The target is the bacterial ribosomal silencing factor RsfS.

Target sequence: MTPKKLARTAGNLALEKNGFDVFLLDIRKLSDMANYFVICSGSVDIHIKAIADNIIEGLKKKDVRAWHIEGYKNLQWVLLDYVSVVVHIFQPQIRSYYSLEKLWGDAPLEKLG

Starting minibinder sequence: MESRKERIKERIKRIFKIVDYAREGEDGPPKAAYMLFQMLMKQLSPEEREEFEPELDELLEKIEELEKR

All structures and changes in binding described here come from prediction, not measurement.

With Arg14→Met, Asp27→Glu and Leu36→Ile in place, the binder is predicted to match its parent, the best design so far, which here is the starting sequence. In helix 1, Met14 trades a hydrogen bond to the backbone of target Tyr98 for packing against that residue. In the loop, Glu27 loses the aspartate's hold on target Gly71 and only grazes Asn74. In helix 2, Ile36 still meets target Leu100 and Trp104. The parent stays.

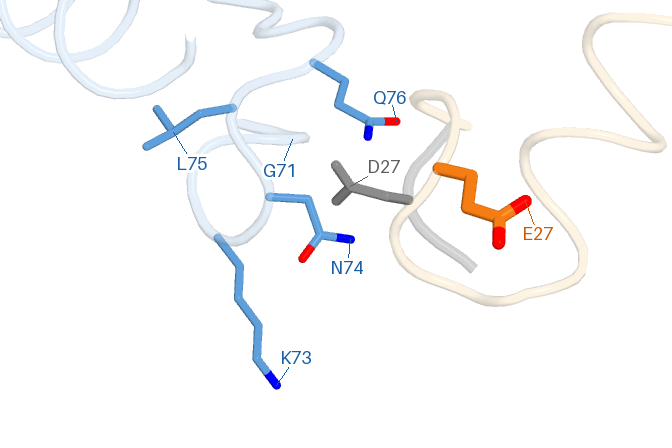
Asp27→Glu near target Gly71, Lys73 and Asn74, with the old side chain gray, the new one orange and target residues blue. Here and below, any dashes link polar atoms that lie close in one sampled model; a bond that most other predictions lack is treated as absent in the text.

The predicted effect of Arg14→Lys and Glu26→Pro on binding is negligible. Lysine preserves the positive charge and still donates a hydrogen bond to the target backbone, now at Tyr97 instead of Tyr98. Loop position 26 only brushes target Asn74 with either side chain. Neither substitution is kept.

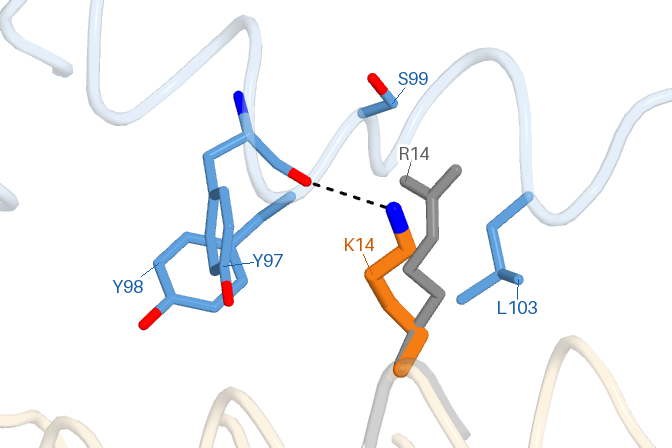
Arg14→Lys beside target Tyr97, Tyr98 and Leu103.

The pair Arg14→Met and Lys17→Glu is computed to enhance affinity. Met14 lays a flexible, nonpolar chain against target Tyr98 and Leu103. Glu17 keeps the lysine's packing against target Tyr97 and adds a hydrogen bond, as suits a carboxylate near a tyrosine hydroxyl. Binder Glu10 also comes to rest on target Leu103. Neither substitution is tested alone, so they share the credit, and this mutant becomes the parent.

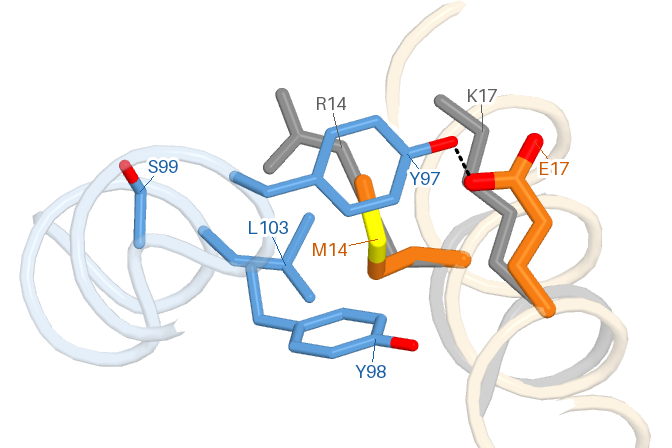
Arg14→Met and Lys17→Glu with target Tyr97, Tyr98 and Leu103.

For Glu10→Ala, Met35→Arg and Leu36→Ala, predicted binding holds steady versus the parent. Ala10 lets go of target Leu103, and Ala36 surrenders nearly all the leucine's contact with target Phe37, Leu100 and Trp104. Arg35, in helix 2, forms a salt bridge to target Asp81, while binder Lys31 loses its own. Gains and losses may cancel, or the trimmed side chains may contribute little. The parent is retained.

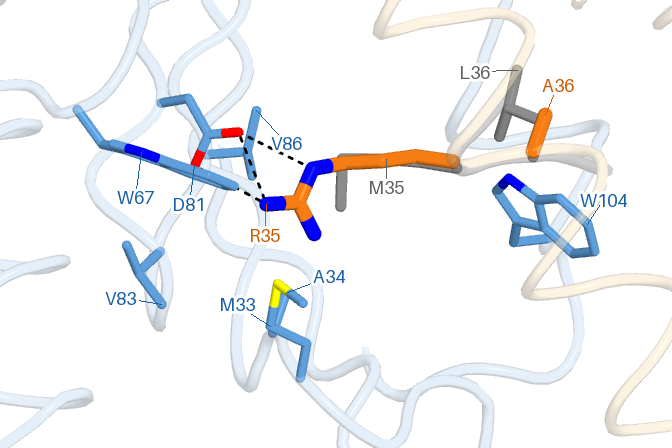
Met35→Arg and Leu36→Ala near target Asp81, Val86 and Trp104.

Carrying Met39→Phe and Leu40→Glu in helix 2, the binder is expected to fall far short of the parent. Met39 normally nestles among target Ile27, Leu30, Ser31, Phe37 and Trp104, with Leu40 at the edge of that tryptophan. A rigid ring may not fit, or a charge may be unwelcome beside so nonpolar a patch. The mutant cannot be placed reliably on the target, so both ideas remain conjecture, and it is dropped.

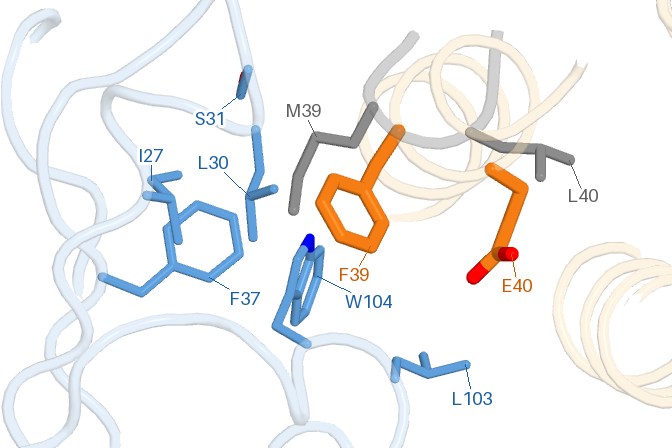
Met39→Phe and Leu40→Glu with target Ile27, Leu30, Phe37 and Trp104.

The modelled effect of Glu10→Phe and Met35→Asn is essentially nil. Phe10 rests on target Leu103, as the glutamate does. The shorter, polar Asn35 keeps target Phe37 but no longer reaches Val86, which suggests that this contact is dispensable, unless Phe10 compensates. The parent stands.

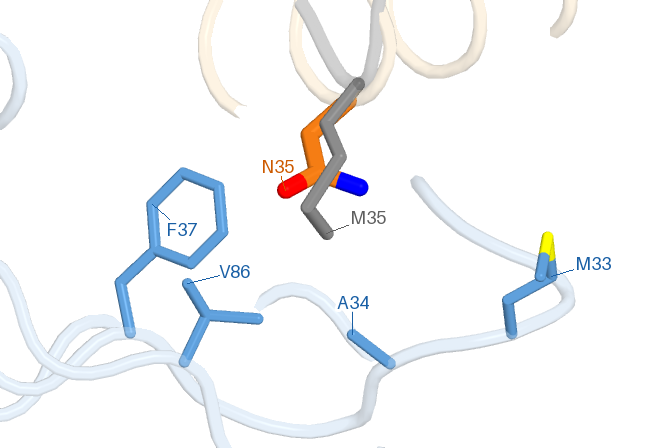
Met35→Asn near target Met33, Phe37 and Val86.

On its own, Arg11→Lys in helix 1 is predicted to be affinity-neutral. Arginine hydrogen-bonds to the backbone of target Leu103, lies against Leu103 and Trp104, and pairs with Asp106. Lysine keeps only the tryptophan contact, and binder Gln43 gains one there. Those polar bonds may be worth less than they look, perhaps because water competes for them. Arg11 stays.

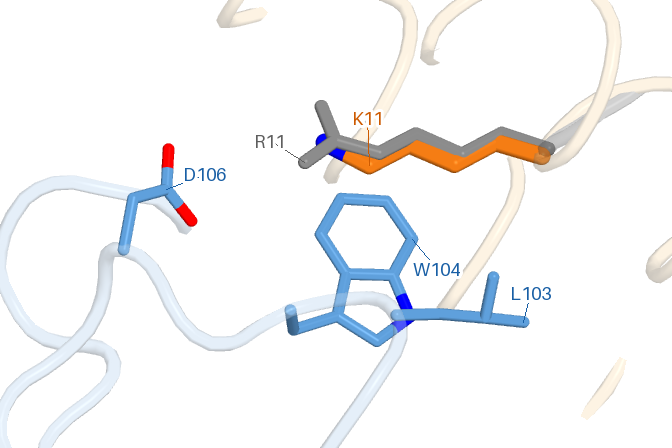
Arg11→Lys beside target Leu103, Trp104 and Asp106.

After Ile18→Val, Asp27→Asn and Met39→Leu, computed binding deteriorates versus the parent. Val18, in helix 1, still touches target Trp77 and Tyr98, and Leu39 keeps all the methionine's partners. The visible change is in the loop: Asp27 engages target Gly71, Lys73 and Asn74, whereas neutral Asn27 bonds only to Asn74. That loss is a plausible cause, though a subtly poorer fit at 18 or 39 is also possible. None is kept.

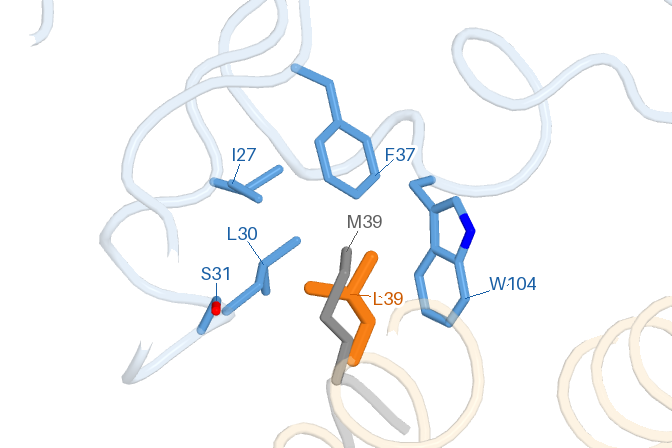
Met39→Leu among target Ile27, Leu30, Ser31, Phe37 and Trp104.

With Lys31→Ser and Gln43→Asn at opposite ends of helix 2, the binder is predicted to outbind the parent. Ser31 gives up the salt bridge to target Asp81 and the contact with Leu79, but adds a side-chain hydrogen bond to target Glu70, which its backbone already holds. A small hydroxyl near the start of a helix is well placed to help cradle a carboxylate, which may explain the gain. Asn43 stays against target Leu30 and could also contribute. Both are carried forward.

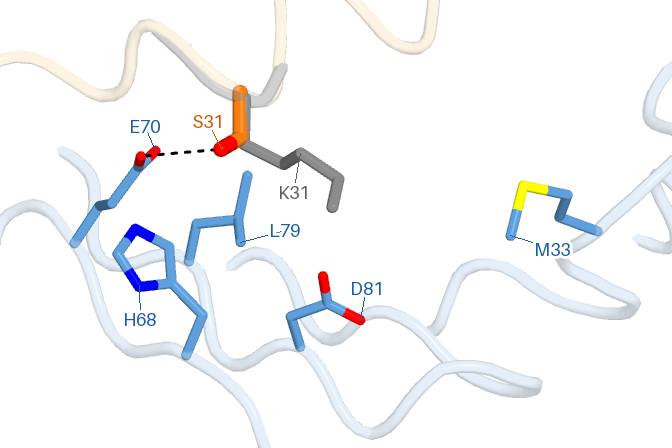
Lys31→Ser near target Glu70, Leu79 and Asp81.

The predicted effect of Arg11→Asp and Ser31→Glu on binding is strongly unfavorable. No trustworthy arrangement of the complex emerges, so we can reason only from the parent, where Arg11 pairs with target Asp106 and Ser31 bonds to target Glu70. Each substitution would set an acid opposite an acid, making repulsion a likely cause. Both are discarded.

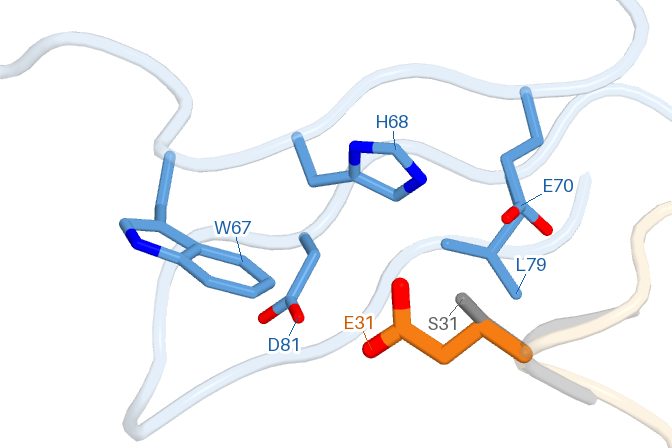
Ser31→Glu with target His68, Glu70 and Asp81.

Together, Met35→Trp and Met39→Gly are computed to reduce affinity sharply. Trp35 extends beyond target Val86 to cover Met33, Ala34, Phe37 and Trp104. Gly39, having no side chain, vacates the methionine's pocket, and binder Arg11 loses target Trp104 and Asp106. Added bulk one turn away apparently cannot replace a filled pocket, and may itself disturb the fit. The parent remains.

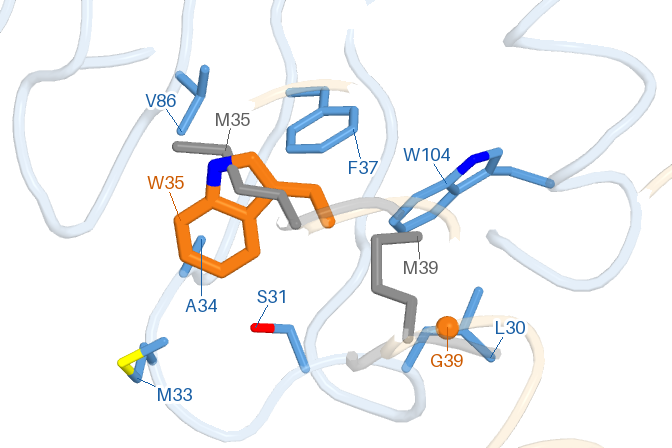
Met35→Trp and Met39→Gly among target Leu30, Met33, Phe37, Val86 and Trp104.

For Glu17→Gln and Asn43→Arg, predicted binding declines relative to the parent. Gln17 preserves both the hydrogen bond and the packing with target Tyr97, while Arg43 keeps target Leu30 and adds a salt bridge to Asp106. The contacts do not explain the decline, a reminder that an extra salt bridge guarantees nothing. Neither substitution is kept.

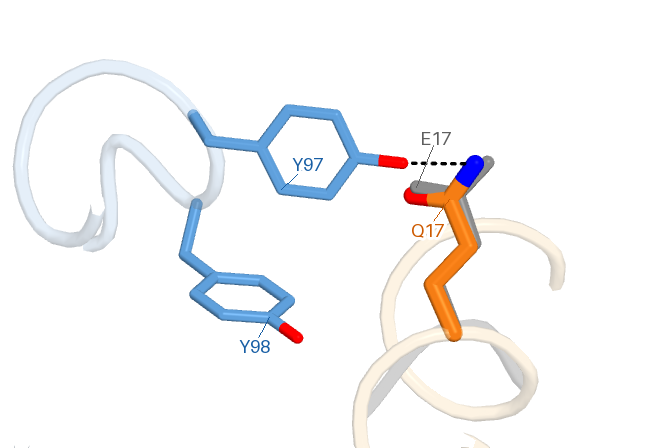
Glu17→Gln beside target Tyr97 and Tyr98.

With Leu36→Thr alone, the binder is expected to outperform the parent. Leucine touches target Phe37, Leu100 and Trp104, while the smaller, more polar threonine touches only Trp104. The gain belongs to this substitution, yet the contacts do not account for it. Nor is smallness or branching an established explanation, since alanine and isoleucine here bring no gain in their combined mutants. Thr36 joins the parent.

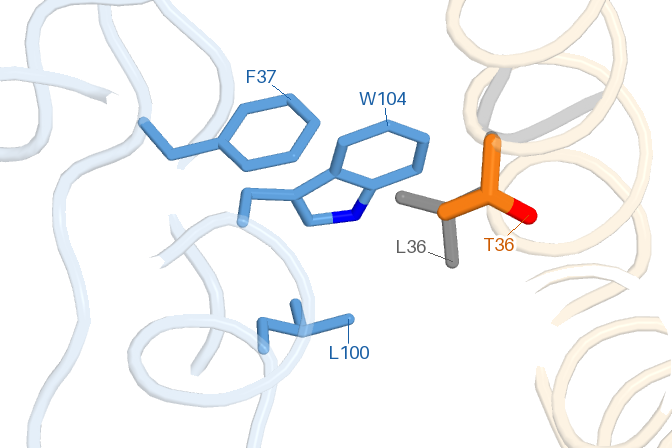
Leu36→Thr near target Phe37, Leu100 and Trp104.

The computed effect of the charge reversals Glu17→Arg and Lys42→Glu is unfavorable. Arg17 still leans on target Tyr97 but lacks the hydrogen bond. In helix 2, Glu42 replaces the salt bridge to target Asp32 with hydrogen bonds to target Ser31 and the Asp32 backbone, bringing like charges close together. Either change could be responsible, and both are dropped.

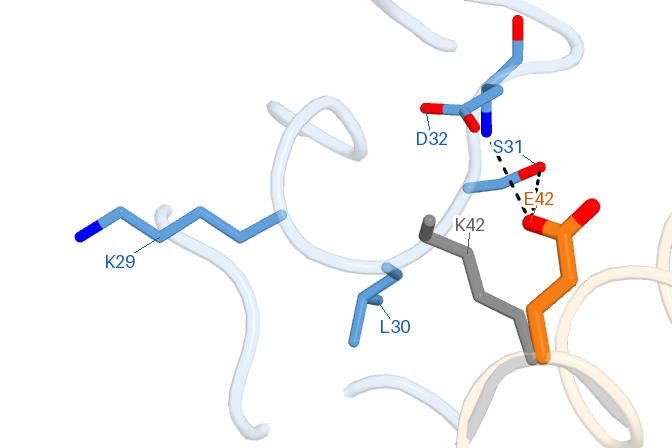
Lys42→Glu beside target Leu30, Ser31 and Asp32.

The combination of Tyr34→Leu and Met39→Ser is predicted to lower affinity greatly. Leu34, in helix 2, makes fuller contact with target Met33 than tyrosine does. Ser39 bonds to the backbone of target Leu30 and touches Trp104, but loses Ile27 and Phe37, while binder Arg11 again parts from target Trp104 and Asp106. A hydrogen bond seems a poor exchange for nonpolar burial here. The parent is unchanged.

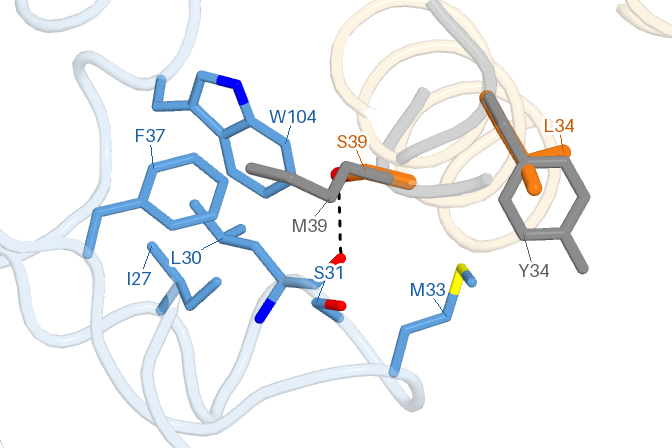
Met39→Ser and Tyr34→Leu with target Ile27, Leu30, Met33, Phe37 and Trp104.

After Glu17→Asp and Glu55→Gln, modelled binding stays level with the parent. Asp17 maintains the packing and hydrogen bond with target Tyr97, and its backbone gains a bond to target Tyr98. Position 55, in helix 3, has no lasting contact with the target in either form. Either acid seems to serve at 17, and the parent is retained.

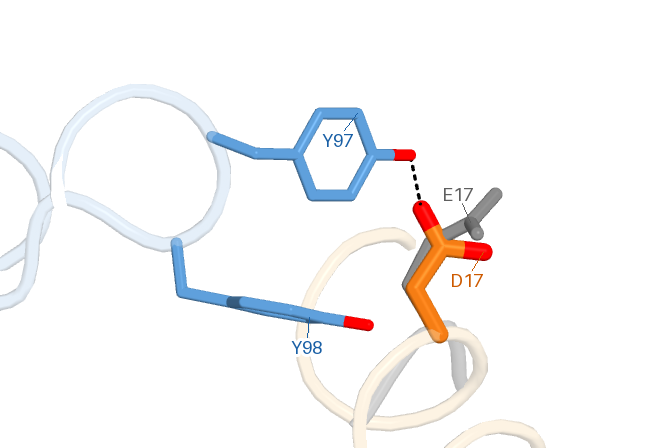
Glu17→Asp next to target Tyr97 and Tyr98.

With Lys42→Ala and Asn43→Ile in place, the binder is predicted to underperform the parent. Ala42 keeps target Leu30 but loses Ser31 and the salt bridge to Asp32. Ile43 only skims target Leu30 and Trp104, where asparagine sits against Leu30. Both mutants lacking Lys42 fare worse, which points to its salt bridge, although neither isolates it. This mutant is set aside.

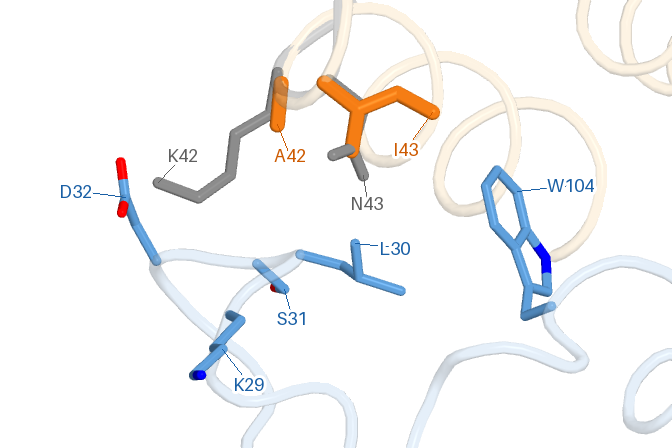
Lys42→Ala and Asn43→Ile near target Leu30, Ser31, Asp32 and Trp104.

The predicted effect of Ser3→Thr, Glu10→Tyr and Tyr21→Phe on binding is favorable. Tyr10 lies against target Lys102 and Leu103, whereas the parent's glutamate scarcely reaches Leu103. Further along helix 1, Phe21 trades a hydrogen bond to target Gln76 for packing against Gln76 and Ile94, while keeping Trp77 and Tyr98. Loop position 3 has no stable target contact either way. Broader nonpolar contact by the rings probably helps, but the contributions cannot be separated. All three are kept.

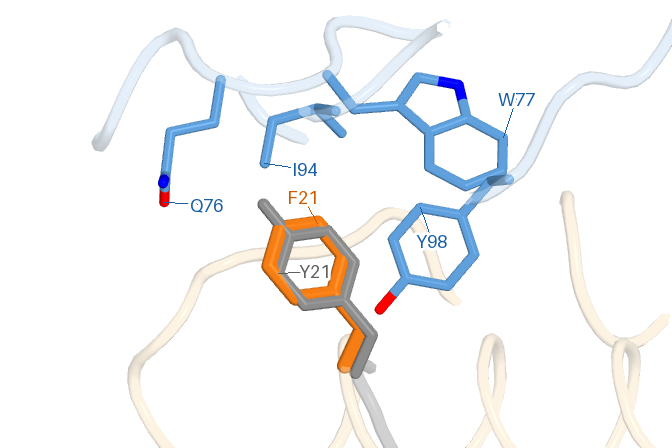
Tyr21→Phe among target Gln76, Trp77, Ile94 and Tyr98.

This mutant is the best design overall and is predicted to bind far better than the start. It carries Ser3→Thr, Glu10→Tyr, Arg14→Met, Lys17→Glu, Tyr21→Phe, Lys31→Ser, Leu36→Thr and Gln43→Asn.

Final sequence: METRKERIKYRIKMIFEIVDFAREGEDGPPSAAYMTFQMLMKNLSPEEREEFEPELDELLEKIEELEKR

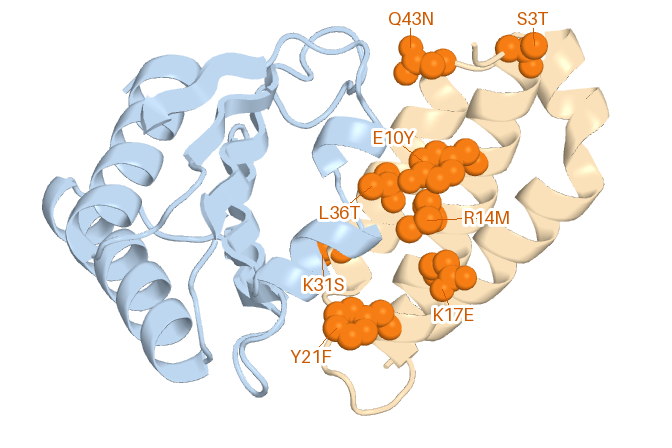
The final complex, with the target pale blue, the binder pale orange and side chains that differ from the start as orange spheres.

Against RsfS, the predictions favor a first helix that covers target Trp77, Ile94, Tyr98 and Leu103 with aromatic and nonpolar side chains, here Tyr10, Met14, Ile18 and Phe21. They also favor an acid at binder position 17 facing target Tyr97, and a positive residue at 11 near target Trp104 and Asp106. In the loop, aspartate at 27 suits the target backbone around Asn74, although glutamate appears tolerable.

On the second helix, the favored residues are serine at 31 for target Glu70, threonine at 36 against target Trp104, methionine at 39 in the pocket lined by target Ile27, Leu30, Phe37 and Trp104, lysine at 42 for target Asp32, and asparagine at 43 beside target Leu30. Binder position 35 is comparatively forgiving. The predictions argue against acids at 11, 31 and 42, which face target carboxylates, and most consistently against replacing Met39: every mutant that does so fares worse, although each also carries other substitutions.